# A Minibinder Against a DUF2087 Domain-Containing Protein, Swap by Swap

The target is a DUF2087 domain-containing protein from a Chloroflexota bacterium; the sequence shown may be one domain of it.

Target sequence: MLMPMTEAAIHPTVHGAAEIDLELFTFVERYATTLFRWDLILFFGKHPDTEWTPAEVAQKVQRNVLVSTKELDDLTYLRLLVRRYTPERTTYRLSRRAAMRRAAVRLADLDGKPRYPNVA

Starting binder: PRTREEEIQLFLLKYRRNLYDGEADRIEDAMAKTTDPEELERLRREMEGVRESMAYYDREIERIEAQ

The two are predicted to dock like this:
């Protein structure tokens, strides 16, 4: 068998990885679909047990609070995040589902490279 | 041969680079449609940031692939 061209053509980057790497790749393709979502996933992956208000998240990721709130709600709908209401405030945290937590934390751990600034 | 860790990093770098490539396409389209000089200058600066980010990811991809 000189050249098996079946599954490798369908999954070029997963071919050399363990099953856990398929979990990470599938997670990225499902949830990290924009640069903004990528930044939010890194933020929550660095703080997997902390609850944050929309204002706190927006400040940390350097974005408008209304746009951030919409994105937090979208990620809650997708069940990556969990929203919690109290009389004083609304907060968001990373889902406690094991697969979500593993992938988000691992992605945040892999992100250690300096980024060039996007526009000021 | 690349390690498993390097393969994962390469996938993530290429994925993120592709997101920036799509952003560059959006900015190019917007620049073609606007006539406001202030909006054109804002888009030009945004494009510069996108290009700088893409250049970073291109260098990192090249470095890993050259090993």
């Amino acid at each position: 068998m000189l050249m098996p061209m079946t599954e490798a053509a369908i999954h070029p980057t997963v071919h050399g990885a363990a099953e856990i790497d398929l979990e990470l790749f599938t997670f990225v393709e499902r949830y990290a679909t924009t640069l903004f979502r990528w930044d939010l996933i890194l933020f929550f992956g660095k703080h997997p047990d902390t609850e944050w208000t929309p204002a706190e998240v927006a400040q940390k990721v350097q974005r408008n609070v209304l746009v951030s709130t919409k994105e937090l709600d979208d990620l809650t709908y997708l069940r990556l995040l969990v929203r919690r209401y109290t009389p004083e405030r609304t907060t968001y945290r990373l889902s406690r589902r094991a697969a979500m937590r593993r992938a988000a934390v691992r992605l945040a751990d892999l992100d250690g490279k300096p980024r060039y600034p996007n526009v000021a | 041969p690349r390690t498993r860790e390097e393969e994962i990093q390469l996938f993530l770098l290429k994925y993120r680079r592709n997101l920036y490539d799509g952003e560059a396409d959006r900015i190019e389209d917007a620049m073609a449609k606007t006539t406001d000089p202030e909006e054109l200058e804002r888009l030009r600066r945004e494009m510069e940031g996108v290009r700088e980010s893409m250049a970073y990811y291109d260098r990192e991809i090249e470095r890993i692939e050259a090993q």

The structures described here, and every verdict that a swap strengthened, weakened or left binding alone, were computed, not measured.

## Step 1: Aspartate at 5, tryptophan at 20

Aspartate in place of Glu5 and tryptophan in place of Tyr20, both on the binder's first helix, gave a predicted binder about level with the starting design, which remained the running best. Tyr20 had packed on the target's Leu35, and Trp20 did the same, plausibly because either aromatic ring offers a broad nonpolar face. Glu5 had only grazed the target's Leu110, and Asp5 made no steady contact.

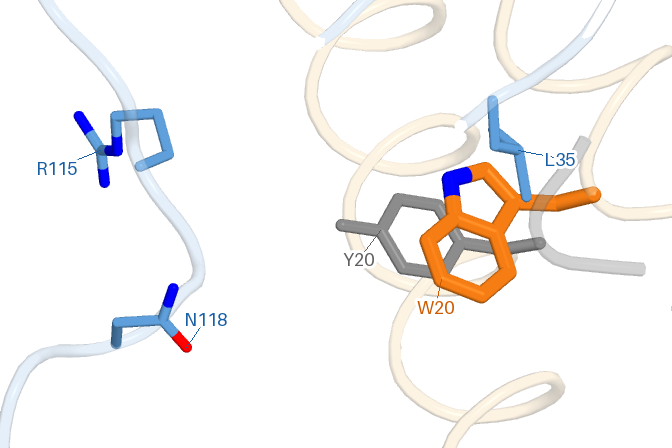
Tryptophan in place of the binder's Tyr20, near the target's Leu35, Arg115 and Asn118; old side chain gray, new one orange, target residues blue. Each close-up shows one of several predicted models, with close polar atoms joined by dashes; a bond that most other predictions lack is treated as absent in the text.

## Step 2: Phenylalanine at 4, asparagine at 5

With phenylalanine in place of Arg4 and asparagine in place of Glu5, the variant was a poorer predicted binder, and the running best stood. Arg4, near the start of helix 1, had lain against the target's Asp21. Phe4 still touched Asp21 and added Val14 and Ala17, but it had no positive charge to offer the aspartate, which may have mattered. Asn5 made no steady contact.

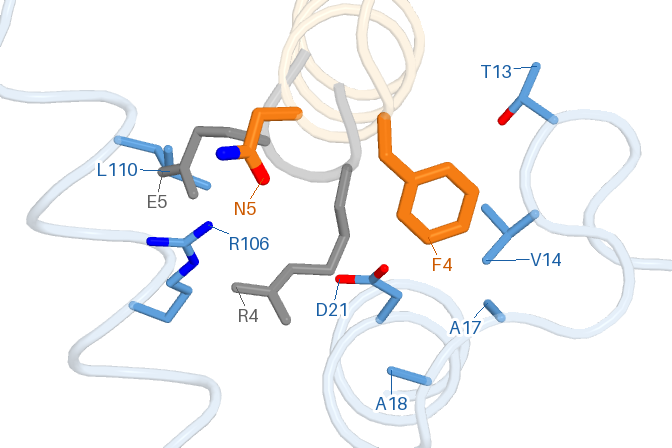
Phenylalanine in place of Arg4 and asparagine in place of Glu5, near the target's Val14, Ala17, Asp21 and Arg106.

## Step 3: Leucine at 8, lysine at 20

Leucine in place of Ile8 and lysine in place of Tyr20 made a far poorer predicted binder, so the running best was kept. Ile8 had packed on the target's Asp21 and Phe25, and Tyr20 on Leu35. The model found no dependable placement for the variant, so its new contacts cannot be read. Lysine's charged end is probably a poor match for Leu35, but the two swaps were not separated.

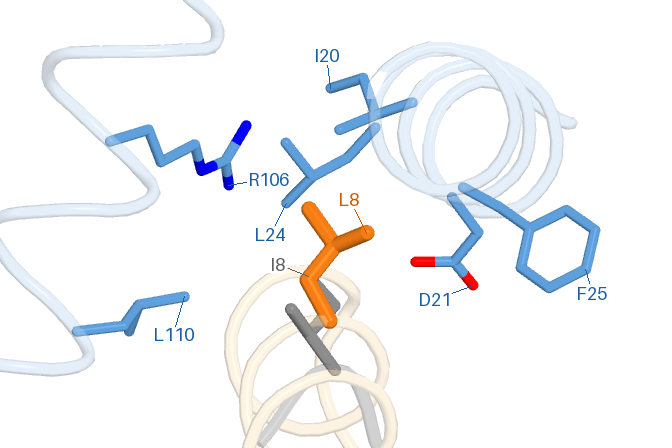
Leucine in place of the binder's Ile8, near the target's Ile20, Asp21, Leu24 and Phe25.

## Step 4: Serine at 1, isoleucine at 7, lysine at 16, arginine at 20

Serine in place of Pro1, isoleucine in place of Glu7, lysine in place of Arg16 and arginine in place of Tyr20 together gave a poorer predicted binder; the running best did not change. Ile7 gained contacts with the target's Gly16, Ala17 and Ile20. Lys16 kept the salt bridge to Asp111 but lost the one to Asp39, and Arg20 still reached Leu35. The binder also shifted, and Ile8 lost Asp21 while Leu12 lost Leu110. The contacts do not show which swap was responsible.

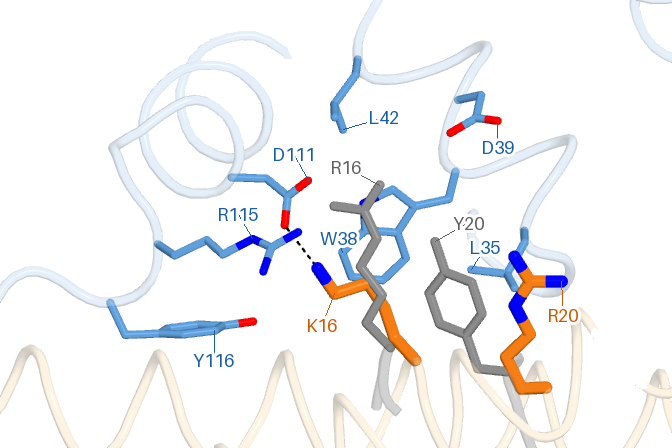
Lysine in place of Arg16 and arginine in place of Tyr20, near the target's Leu35, Trp38, Asp39 and Asp111.

## Step 5: Asparagine at 7, alanine at 19, phenylalanine at 20, arginine at 46

Asparagine in place of Glu7, alanine in place of Leu19, phenylalanine in place of Tyr20 and arginine in place of Glu46 yielded a far poorer predicted binder, and the running best stayed in place. Leu19 had packed on the target's Thr34 and Leu35. Alanine is much smaller and would probably fill less of that space, though no reliable arrangement was modelled to confirm it. Glu7 had made no steady contact, and Glu46, on helix 2, had only brushed Val119.

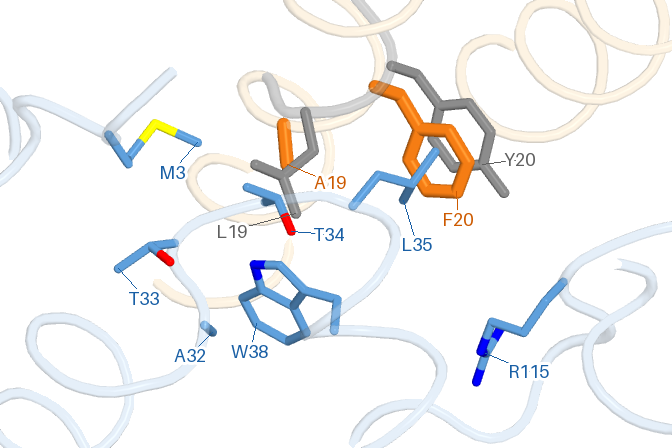
Alanine in place of Leu19 and phenylalanine in place of Tyr20, near the target's Thr33, Thr34, Leu35 and Trp38.

## Step 6: Isoleucine at 12, phenylalanine at 46

Isoleucine in place of Leu12 and phenylalanine in place of Glu46 left the predicted binding about where it was, and the running best was retained. Leu12 had packed on the target's Trp38, Leu107 and Leu110; Ile12 kept the first two, as might be expected of a nonpolar side chain of equal size. Phe46 gained Tyr116 and Pro117, while Tyr56 lost Lys113 and Arg16 lost its salt bridge with Asp39.

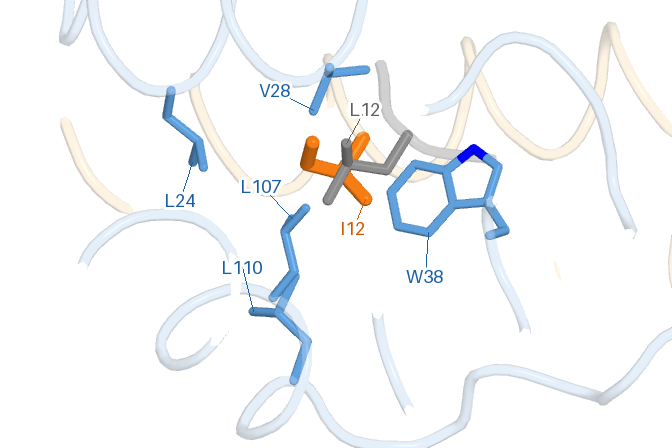
Isoleucine in place of the binder's Leu12, near the target's Val28, Trp38, Leu107 and Leu110.

## Step 7: Phenylalanine at 16, isoleucine at 19, leucine at 46, tryptophan at 60

Phenylalanine in place of Arg16, isoleucine in place of Leu19, leucine in place of Glu46 and tryptophan in place of Glu60 produced a far poorer predicted binder; the running best held. Arg16 had formed salt bridges with the target's Asp39 and Asp111, which uncharged phenylalanine cannot replace. That loss probably hurt, but no trustworthy arrangement emerged, and Ile19 may have contributed.

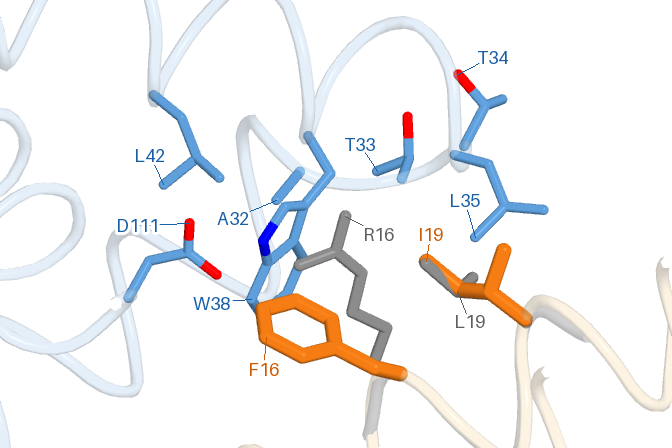
Phenylalanine in place of Arg16 and isoleucine in place of Leu19, laid onto the earlier design's pose, near the target's Thr34, Leu35, Trp38 and Asp111.

## Step 8: Methionine at 19, threonine at 45, glycine at 52, alanine at 56

Methionine in place of Leu19, threonine in place of Arg45, glycine in place of Glu52 and alanine in place of Tyr56 made a poorer predicted binder, leaving the running best as it was. Met19 kept the target's Thr34 and Leu35 and added Trp38. On helix 2, Tyr56 had packed on Lys113, Pro114 and Tyr116; Ala56 touched nothing steadily, probably because it is too small. The binder shifted too, and Tyr15 lost its hydrogen bonds to the backbone of Val28 and Ala32. Positions 45 and 52 had no steady contacts before or after.

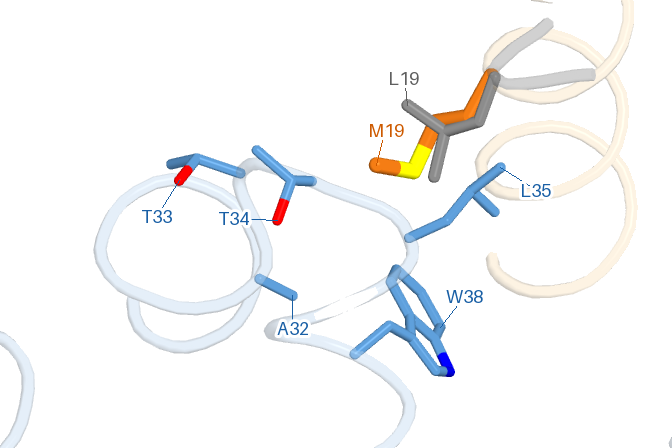
Methionine in place of the binder's Leu19, near the target's Thr33, Thr34, Leu35 and Trp38.

## Step 9: Phenylalanine at 19, arginine at 46

Phenylalanine in place of Leu19 and arginine in place of Glu46 gave a far poorer predicted binder, and the running best went on unchanged. Leu19 had contacted the target's Thr34 and Leu35, and the bulkier aromatic ring may not fit there. With no stable arrangement to examine, that remains a guess, and Arg46 cannot be excluded as a cause.

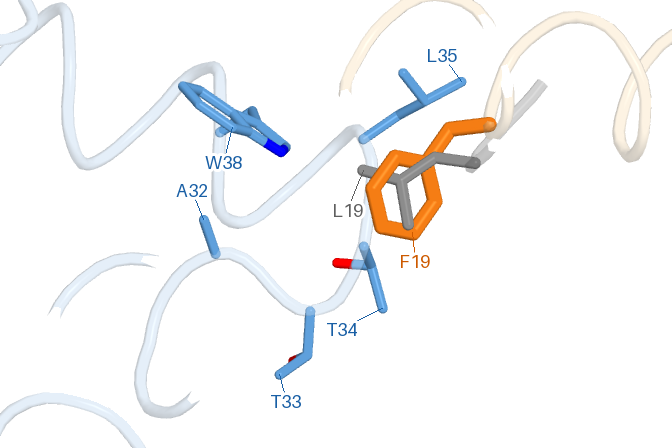
Phenylalanine in place of the binder's Leu19, near the target's Ala32, Thr34, Leu35 and Trp38.

## Step 10: Threonine at 15, lysine at 16

Threonine in place of Tyr15 and lysine in place of Arg16 made a better predicted binder, and this variant became the running best. Tyr15 had hydrogen-bonded to the backbone of the target's Val28 and Ala32 and packed on Val28, Glu29 and Trp38; Thr15 kept only Val28 and Trp38. Lys16 held its salt bridge to Asp111, lost the one to Asp39 and gained Leu35. The binder shifted, and its Arg4 formed a salt bridge with Asp21. On paper more contacts were lost than won, so the contacts do not account for the gain.

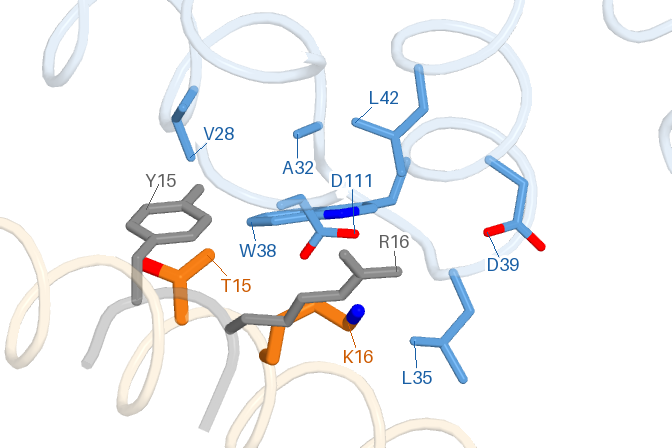
Threonine in place of Tyr15 and lysine in place of Arg16, near the target's Val28, Leu35, Trp38 and Asp111.

## Step 11: Glutamine at 8, histidine at 19

Glutamine in place of Ile8 and histidine in place of Leu19, added to the new running best, gave a far poorer predicted binder and were not carried forward. Gln8 hydrogen-bonded to the target's Asp21 and Arg106 but gave up Phe25. His19 hydrogen-bonded to the backbone of Ala32 and kept Thr33, Leu35 and Trp38, but not Thr34. Putting polar groups where nonpolar ones had packed may have cost more than the new hydrogen bonds returned.

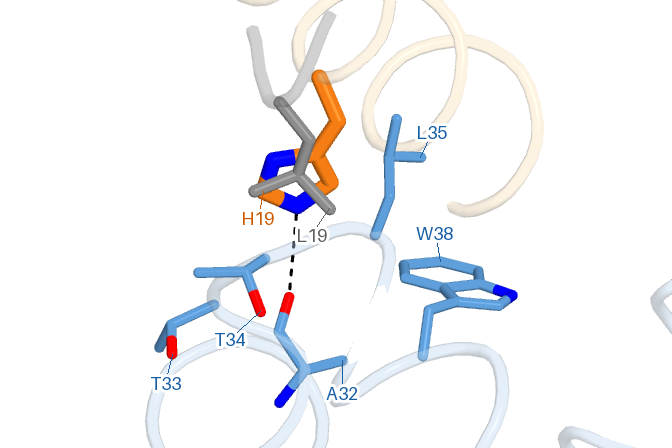
Histidine in place of the binder's Leu19, near the target's Ala32, Thr33, Leu35 and Trp38.

## Step 12: Proline at 11, phenylalanine at 12

With proline in place of Phe11 and phenylalanine in place of Leu12, the result was a far poorer predicted binder, and the running best was kept. Phe11 had packed on the target's Phe25, Val28 and Glu29, and Leu12 on Trp38, Leu107 and Leu110. Proline disfavors the middle of a helix, so helix 1 itself may have been disturbed; the model settled on no clear arrangement.

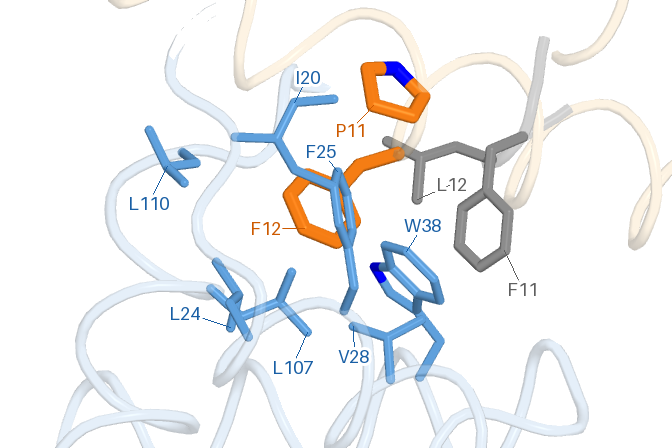
Proline in place of Phe11 and phenylalanine in place of Leu12, near the target's Phe25, Val28, Trp38 and Leu107.

## Step 13: Isoleucine at 7, threonine at 8, histidine at 13, alanine at 52

Isoleucine in place of Glu7, threonine in place of Ile8, histidine in place of Leu13 and alanine in place of Glu52 gave a better predicted binder, which took over as the running best. Ile7 now packed on the target's Phe25, a nonpolar match where glutamate had made no steady contact; this may have helped. Thr8 kept Phe25 but dropped Asp21. Positions 13 and 52 touched nothing steadily before or after. The four swaps came together, so none can claim the gain.

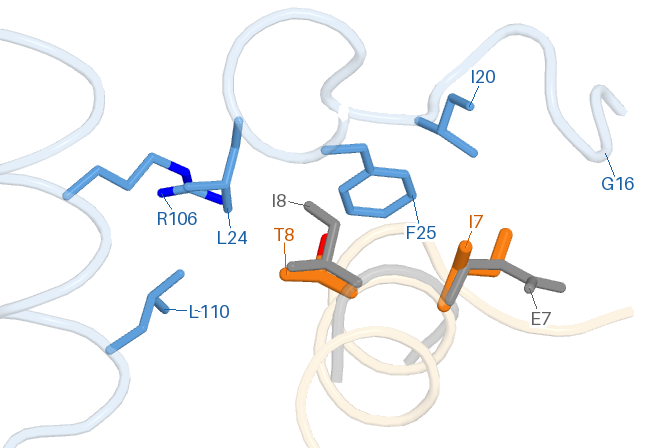
Isoleucine in place of Glu7 and threonine in place of Ile8, the old binder laid onto the new pose, near the target's Ile20, Leu24, Phe25 and Arg106.

## Step 14: Leucine at 27, serine at 34

Leucine in place of Ile27 and serine in place of the binder's own Thr34 brought no real change in predicted binding, and the running best was left alone. Neither position, one on helix 1 and one in a loop, had a steady contact with the target before or after, which fits the flat result.

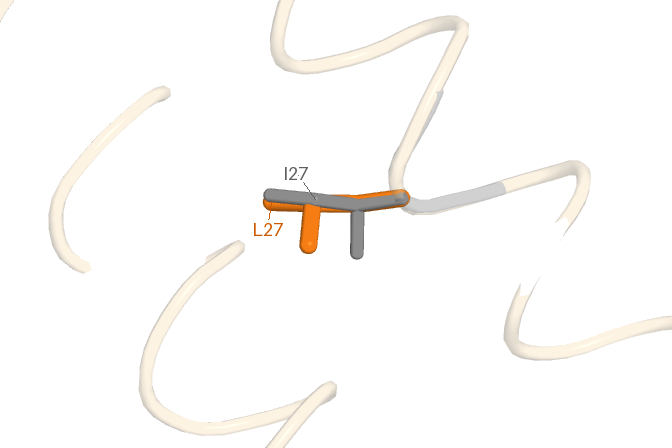
Leucine in place of the binder's Ile27, the old binder laid onto the new pose, with no target residue close enough to be drawn.

## Step 15: Histidine at 12, glutamate at 16, aspartate at 23, arginine at 56

Histidine in place of Leu12, glutamate in place of Lys16, aspartate in place of Glu23 and arginine in place of Tyr56 made a far poorer predicted binder, and the running best survived. Lys16 had a salt bridge with the target's Asp111; glutamate would set negative against negative there, a likely part of the trouble. Leu12, Glu23 and Tyr56 had also held contacts, and no convincing arrangement was modelled to divide the blame.

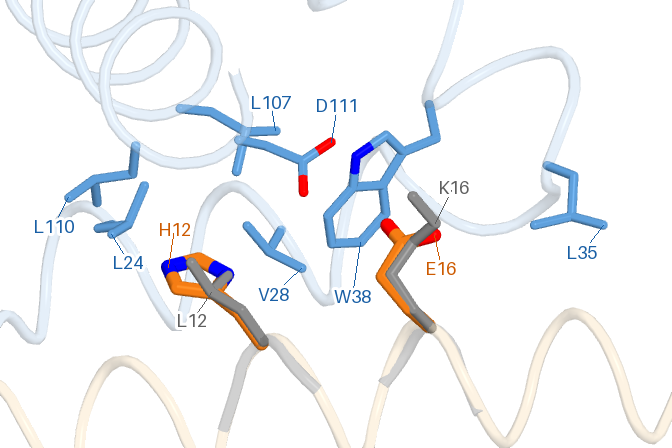
Histidine in place of Leu12 and glutamate in place of Lys16, laid onto the earlier design's pose, near the target's Trp38, Leu107, Leu110 and Asp111.

## Step 16: Leucine at 11, alanine at 56

Leucine in place of Phe11 and alanine in place of Tyr56 gave a far poorer predicted binder, so the running best stayed. Phe11 had spanned the target's Phe25, Val28 and Glu29; Leu11 kept only Phe25. Tyr56 had packed on Arg115 and Tyr116, and Ala56 reached neither. Losing two aromatic rings probably left less packing surface, despite a new salt bridge from Glu5 to Arg106.

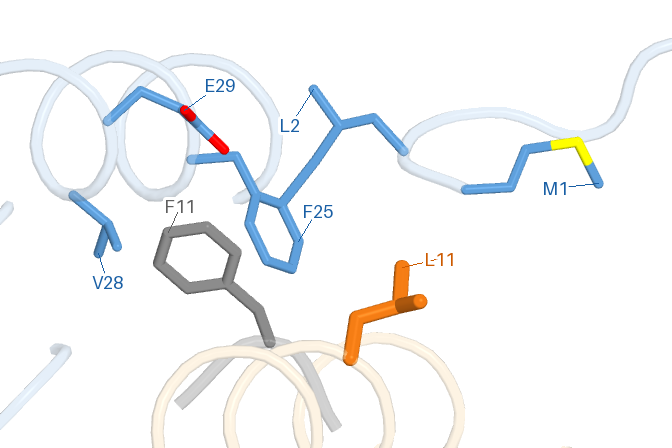
Leucine in place of the binder's Phe11, near the target's Phe25, Val28 and Glu29.

## Step 17: Asparagine at 4, histidine at 19, isoleucine at 56, aspartate at 60

Asparagine in place of Arg4, histidine in place of Leu19, isoleucine in place of Tyr56 and aspartate in place of Glu60 produced a far poorer predicted binder, and the running best was not replaced. His19 kept all of leucine's neighbors and added hydrogen bonds to the backbone of the target's Ala32 and Thr33. Ile56, however, only skimmed Pro114, losing Arg115 and Tyr116, perhaps for want of an aromatic ring. The other two positions made only glancing contacts.

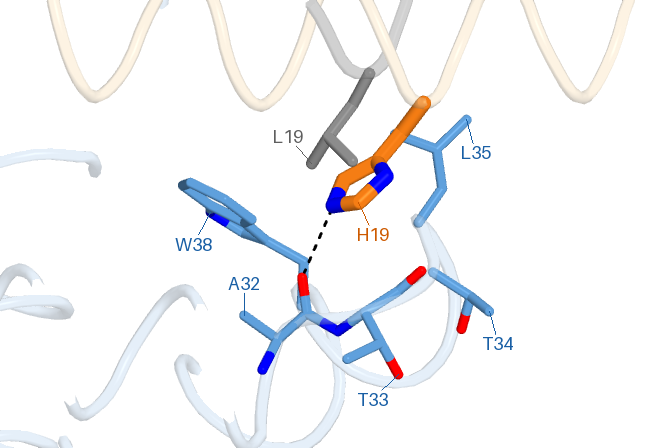
Histidine in place of the binder's Leu19, near the target's Ala32, Thr33, Leu35 and Trp38.

## The overall best

The variant from step 13 finished as the overall best, a far better predicted binder than the starting design. It carries Ile7, Thr8, His13, Thr15, Lys16 and Ala52.

Final binder: PRTREEITQLFLHKTKRNLYDGEADRIEDAMAKTTDPEELERLRREMEGVRASMAYYDREIERIEAQ

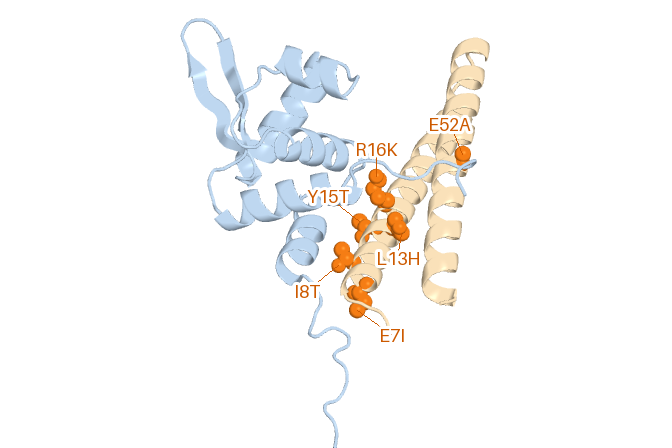
The whole final complex, target pale blue and binder pale orange, with the side chains that differ from the start as orange spheres.

## What this target wants from a binder

The predictions favor a mostly nonpolar face on helix 1, with one positive charge and an aromatic anchor on helix 2. Position 12 wants a leucine or isoleucine against the target's Trp38 and Leu107. Position 11 seems to want phenylalanine, over Phe25, Val28 and Glu29. Leucine looks safest at 19, beside Leu35 and Trp38: alanine, isoleucine, methionine, phenylalanine and histidine all appeared only in poorer variants, though never alone. At 20, tyrosine or tryptophan suits Leu35.

Position 16 favors lysine or arginine, facing Asp111; phenylalanine and glutamate there came with far poorer predictions. Position 56 favors tyrosine, against Arg115 and Tyr116, since alanine, arginine and isoleucine all came with losses. Threonine at 15 and 8 belonged to the improved designs, as did isoleucine at 7, but isoleucine at 7 also appeared in a poorer one, so its value depends on company or remains unproven.

What to avoid, then, is a negative charge facing Asp111, proline within helix 1, and small or polar replacements at the packed positions, even when they offer new hydrogen bonds. Because swaps were always tried in groups, these are leanings, not rules.